Reshaping a minibinder for a Bugula neritina TIR domain-containing protein

The surface this binder covers lies mostly at the N-terminal end of the target, a TIR domain-containing protein from Bugula neritina. A loop leads into a helix that displays aromatic and leucine side chains, with positive charges nearby. The binder is a 69-residue minibinder with four helices. No experiment stands behind the structures or outcomes here; all are predictions.

Target sequence: MTYFNWPSLLLRFYQTKIPKEECKAFASHTNEFAPKLIELLSEIKCFNITITSSEINTLPGEMSRLATAKLIAQSGKSVIFVTPDYMKDDVTKFEFELIKLKPVSELLVVTVGISSVSQLDHLPKLLTRLIMDKKHLEWPVGVCSTSAGSQNREGFIKTFVETLSNRSSEVSNWI

Starting binder: SNETDAAFLDYFGRLDDLMGLDGLSEYFARVGLKDYVNDLDERAEVASDEELDRIIAAFVPLFERALAQ

At the start, binder Phe12, Leu24, Phe28 and Val37 gather around target Trp6, while binder Phe8, Leu9 and Ile56 cover target Phe13. Binder aspartates pair with target Lys17 and Arg65. Each round makes substitutions in the template, meaning the best binder so far, and is judged against it.

Round 1. Can you tell whether F12L, D41H, A47E and I55L improve affinity? Prediction: no, affinity drops sharply.

No reliable binding arrangement emerges. In the template, binder Phe12 on helix 1 touches target Trp6, Leu10 and Leu66, and binder Asp41 on helix 3 hydrogen-bonds to the backbone of target Ser8 and Leu9. A smaller leucine and a bulkier histidine may disturb both sites, though the four substitutions cannot be separated.

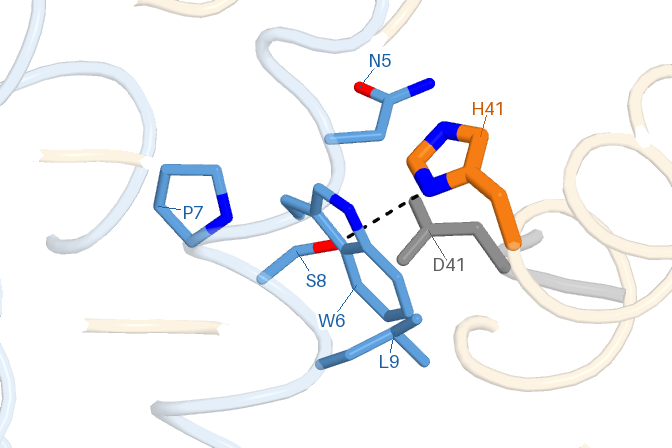
D41H beside target Trp6, Ser8 and Leu9, with the old side chain gray, the new one orange and target residues blue. The close-ups each come from a single predicted structure, whose polar contacts are dashed; the text counts only contacts that most of the models share.

Round 2. Would D41K and A47E make the binder better? Prediction: probably not; it looks far worse.

The binder's placement becomes uncertain. Lysine cannot accept hydrogen bonds as aspartate does, and its charge may suit the start of the target helix poorly. Binder Ala47, in a loop, holds target Arg12 through its backbone, which glutamate could also unsettle.

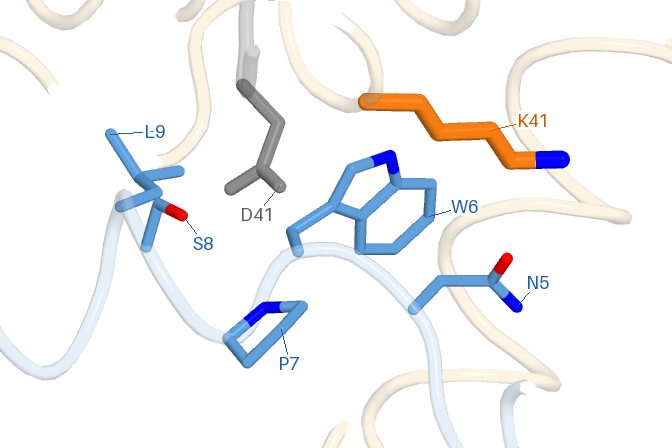
D41K, overlaid on the template's pose, near target Trp6, Ser8 and Leu9.

Round 3. True or false: with F12R and L52E, the binder binds less well than the template? Prediction: true, much less well.

Both substitutions put charges where nonpolar side chains meet the target, with binder Leu52 on helix 4 lying against target Arg12 and Thr16. The cost of burying charge may explain why no convincing complex forms.

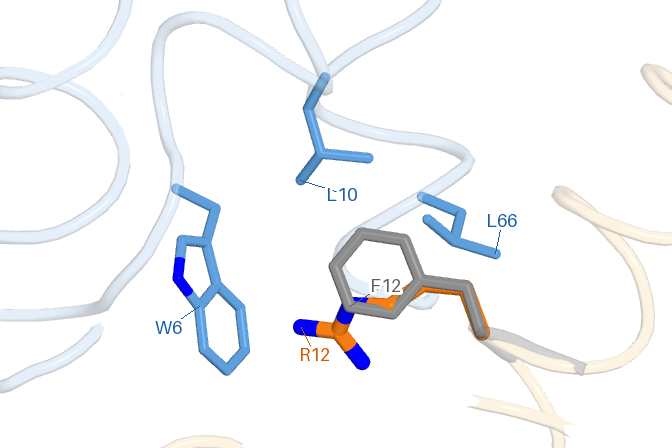
F12R, overlaid on the template's pose, near target Trp6, Leu10 and Leu66.

Round 4. Do L9F and D41N make the binder stickier? Prediction: no, about equally sticky.

Binder Phe9 keeps leucine's contacts with target Phe13 and Tyr14 and also reaches target Leu66, which binder Phe12 lets go. Binder Asn41 still touches target Trp6 but lacks aspartate's backbone hydrogen bonds. A hydrogen bond to that tryptophan is lost at binder Asn38 and gained at the backbone of binder Leu21. Gains and losses plausibly cancel, and the template stays.

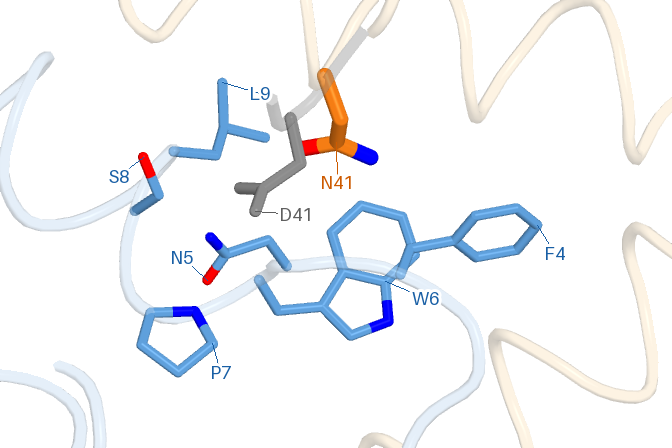
D41N beside target Trp6, Ser8 and Leu9.

Round 5. Do D16F, V37L, N38S and I56E give a better, worse or equivalent binder? Prediction: a much worse binder.

The variant has no dependable position on the target. D16F removes the charge that pairs with target Arg65, and I56E puts a charge where isoleucine covers target Phe13. The other two alter contacts with target Trp6, so any of the four could contribute.

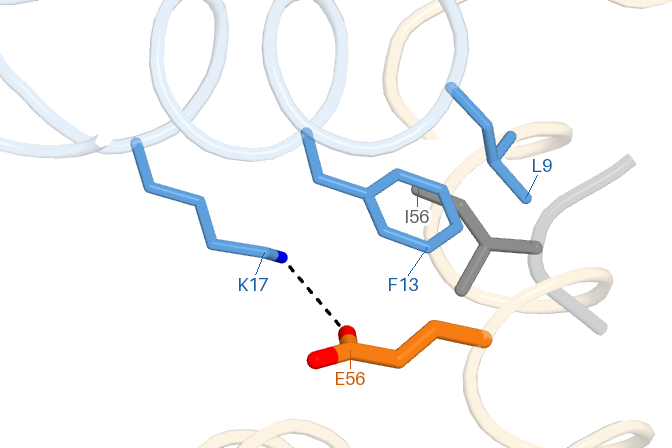
I56E beside target Leu9, Phe13 and Lys17.

Round 6. Are D16N and F28G likely to strengthen binding? Prediction: no, they probably weaken it greatly.

Asparagine keeps the shape of binder Asp16 but cannot form its salt bridge with target Arg65. Glycine takes a ring away from target Trp6 and may loosen binder helix 2. Either could explain why the complex is left undefined.

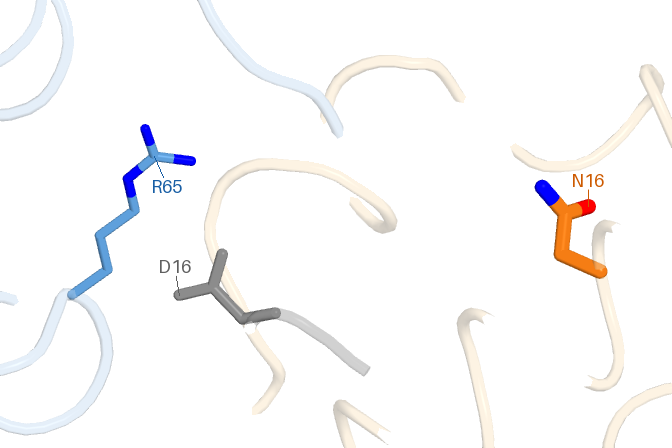
D16N, overlaid on the template's pose, near target Arg65.

Round 7. Can you say whether D22E and N38Y improve affinity? Prediction: no, affinity falls steeply.

Binder Asp22 only grazes target Tyr3 and Asn5, whereas binder Asn38 hydrogen-bonds to target Trp6. A bulky tyrosine there is the likelier culprit, but there is no trustworthy structure to check this against.

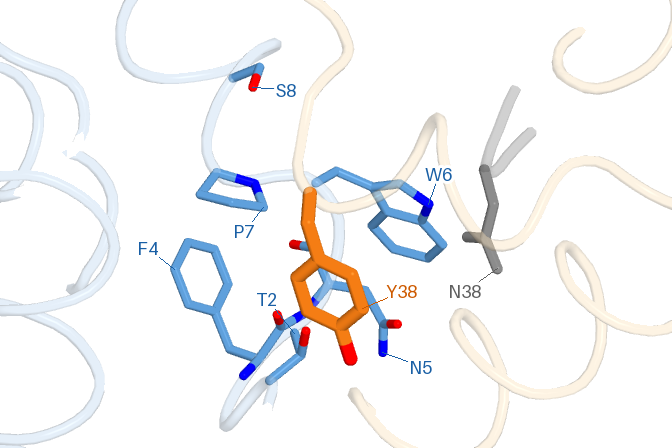
N38Y, overlaid on the template's pose, near target Phe4, Asn5 and Trp6.

Round 8. Would L9E and R65K make the binder better? Prediction: probably, yes.

Binder Glu9 still rests against target Phe13 and Tyr14 and adds a hydrogen bond to the tyrosine, whose hydroxyl is a natural partner for a carboxylate. Binder position 65 has no steady target contact before or after, so L9E is the more plausible cause, though it is not tested alone. Elsewhere, binder Leu21 gains target Arg65, binder Ile56 gains target Leu9, and binder Phe12 loses target Trp6. Both substitutions enter the template.

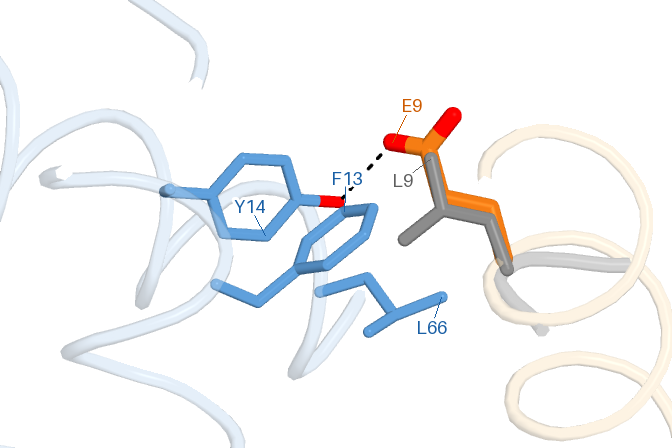
L9E beside target Phe13, Tyr14 and Leu66.

Round 9. True or false: with F12Y, D16K, F28I and A44D, the binder falls short of the template? Prediction: true, it binds far less well.

No clear docking survives. D16K sets a positive charge opposite target Arg65, and F12Y brings a hydroxyl toward target Leu10 and Leu66. The others alter packing against target Trp6 and Ser8, leaving several possible causes.

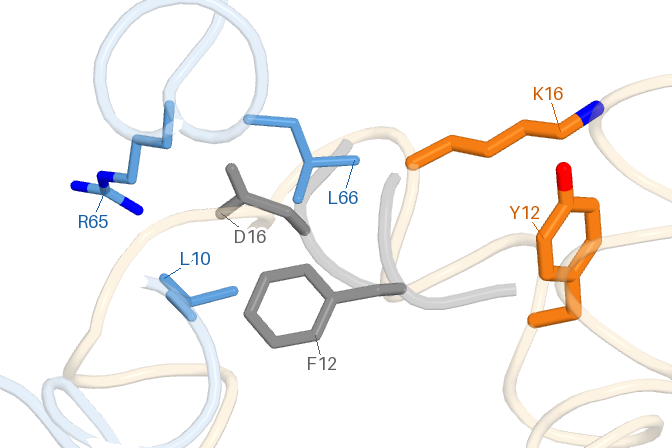
F12Y and D16K, overlaid on the template's pose, near target Leu10, Arg65 and Leu66.

Round 10. Do E9R, S25L, D49I and L52V make the binder stickier? Prediction: no, far less sticky.

In the template, binder Asp49 forms a salt bridge with target Arg12, and binder Ser25 hydrogen-bonds to target Asn5. Their nonpolar replacements can do neither. With the charge also reversed at binder position 9 and a shorter side chain at 52, these losses may be why the binder finds no settled position.

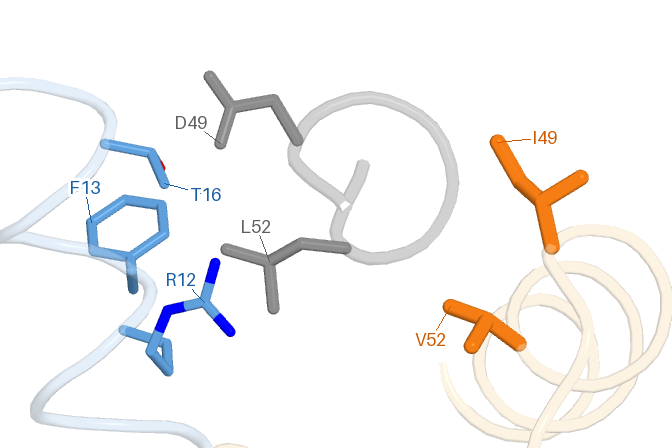
L52V and D49I, overlaid on the template's pose, near target Arg12, Phe13 and Thr16.

Round 11. How would you rate F8W with S25K: better, worse or equivalent? Prediction: a far worse binder.

Binder Phe8 fits against target Leu9 and Phe13, where tryptophan may be too large. Lysine may also fail to replace serine's short hydrogen bond to target Asn5. The modelled complex is too uncertain to decide between them.

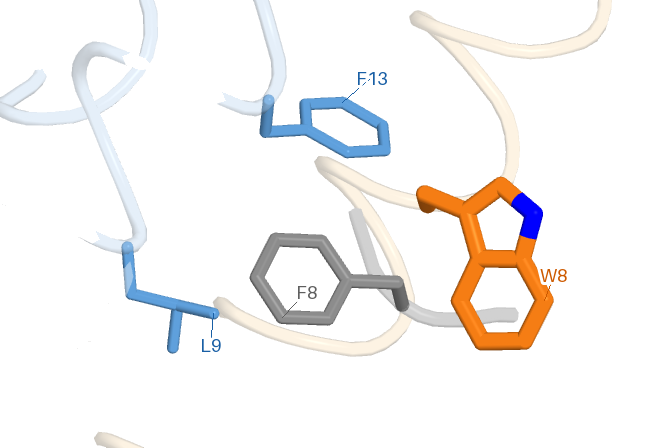
F8W, overlaid on the template's pose, near target Leu9 and Phe13.

Round 12. Are F8I, F12K, E45Q and I55L likely to strengthen binding? Prediction: no, they probably weaken it severely.

Binder Glu45 holds target Arg12 through its backbone, which glutamine could also do, and binder Ile55 merely brushes target Leu9. Stripping two aromatic rings from binder helix 1 seems a likelier reason that no credible complex appears.

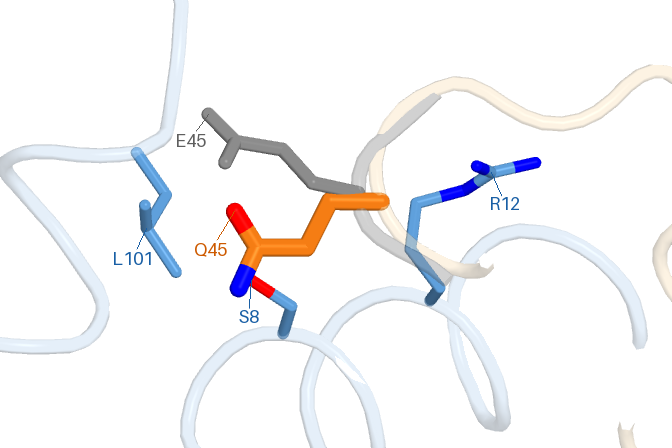
E45Q, overlaid on the template's pose, near target Ser8, Arg12 and Leu101.

Round 13. Can you tell whether F28E and V37F improve affinity? Prediction: no, affinity drops a long way.

Binder Phe28 and Val37 both lean on target Trp6. Charge on one side and extra bulk on the other probably spoil its pocket, and the binder can no longer be placed reliably.

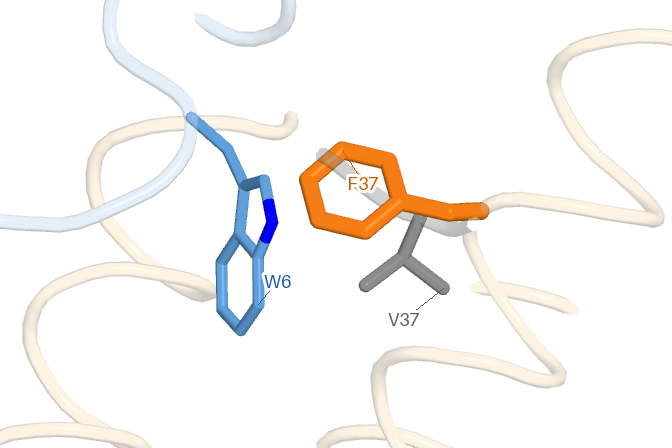
V37F, overlaid on the template's pose, near target Trp6.

Round 14. Would F8A and D41F make the binder better? Prediction: probably not; it looks much worse.

Binder Phe41 gives up aspartate's hydrogen bonds but touches target Phe4, Asn5, Trp6 and Leu9, and contacts around target Phe4 rearrange. Binder Ala8 loses phenylalanine's hold on target Leu9 and Phe13. That gap may outweigh the new packing, though neither substitution is isolated.

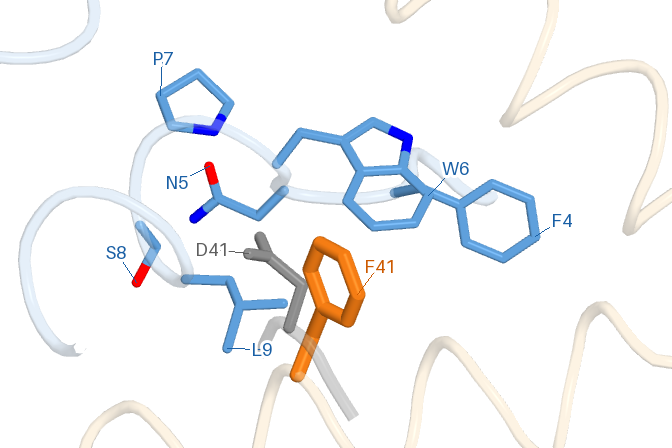
D41F beside target Phe4, Asn5, Trp6 and Leu9.

Round 15. True or false: with S25D and D41Y, the binder no longer matches the template? Prediction: false; it binds better now.

The hydrogen bond from binder position 25, on helix 2, moves from target Asn5 to Trp6. Binder Tyr41 lies against both residues and trades aspartate's bonds to target Ser8 and Leu9 for one to Trp6. Binder Phe12 and Leu21 gain contact with that tryptophan as binder Val37 and Asn38 lose theirs, and Leu21 also reaches target Phe94. This new setting for the tryptophan may explain the gain, and binder Asp41 is evidently replaceable. Both substitutions are carried forward.

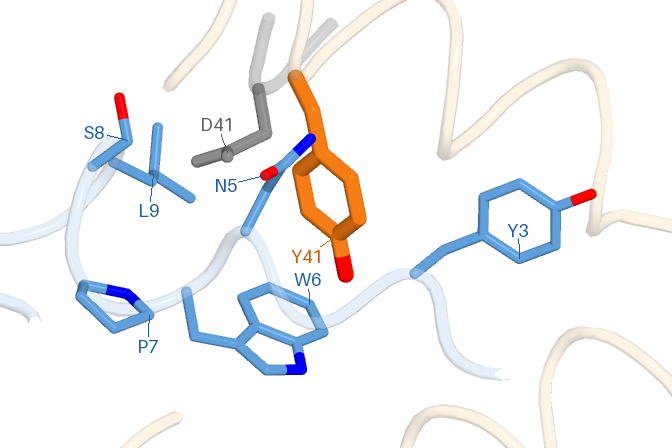
D41Y beside target Asn5, Trp6, Ser8 and Leu9.

Round 16. Do E9V, Y36R, N38Q and Y41N make the binder stickier? Prediction: yes, stickier.

Binder Gln38 meets target Phe4, where asparagine only skims target Tyr3. Binder Asp25 and Phe28 also gain that phenylalanine, and Asp25 reaches target Thr2. Against this, binder Val9 keeps target Phe13 but loses Tyr14, binder Asn41 makes only glancing contacts, and binder Ile56 leaves target Leu9. Binder position 36 still has no steady contact. A closer grip on the target's loop may outweigh the losses, though the contacts do not fully explain the result. All four substitutions are kept.

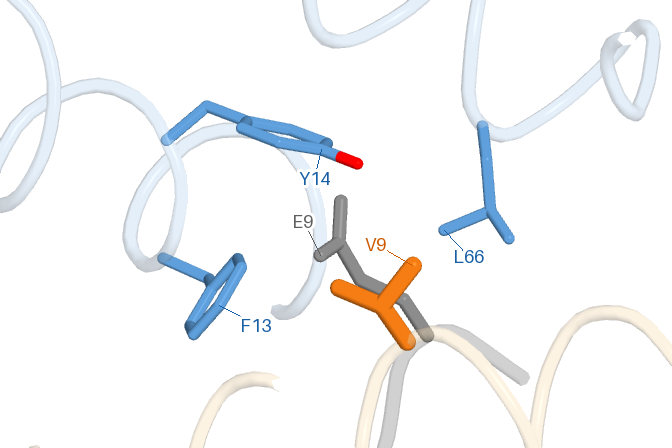
E9V beside target Phe13, Tyr14 and Leu66.

The best design is the one from round 16, predicted to bind far better than the start. It differs by L9V, S25D, Y36R, N38Q, D41N and R65K.

Final binder: SNETDAAFVDYFGRLDDLMGLDGLDEYFARVGLKDRVQDLNERAEVASDEELDRIIAAFVPLFEKALAQ

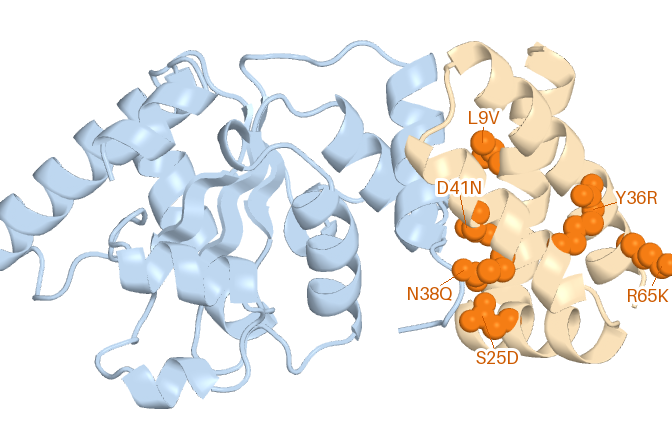
The whole final complex, with the target pale blue, the binder pale orange and side chains that differ from the start as orange spheres.

The predictions favor a nonpolar center with polar edges. Phenylalanines at binder positions 8, 12 and 28 cover target Phe4, Trp6, Leu9, Leu10 and Phe13, supported by binder Leu21, Val37, Leu52 and Ile56. Binder Asp16 pairs with target Arg65, binder Asp5 and Asp53 pair with target Lys17, and the binder backbone at 44, 45 and 47 holds target Arg12. Facing the target's loop, the favored combination includes aspartate at binder position 25 and glutamine at 38, while positions 9 and 41 accept several kinds of side chain.

Because substitutions always come in groups, the cautions are inferences. The predictions argue against replacing those three binder phenylalanines, putting charge into the nonpolar center, crowding target Trp6 from binder positions 37 and 38, and removing the negative charge opposite target Arg65.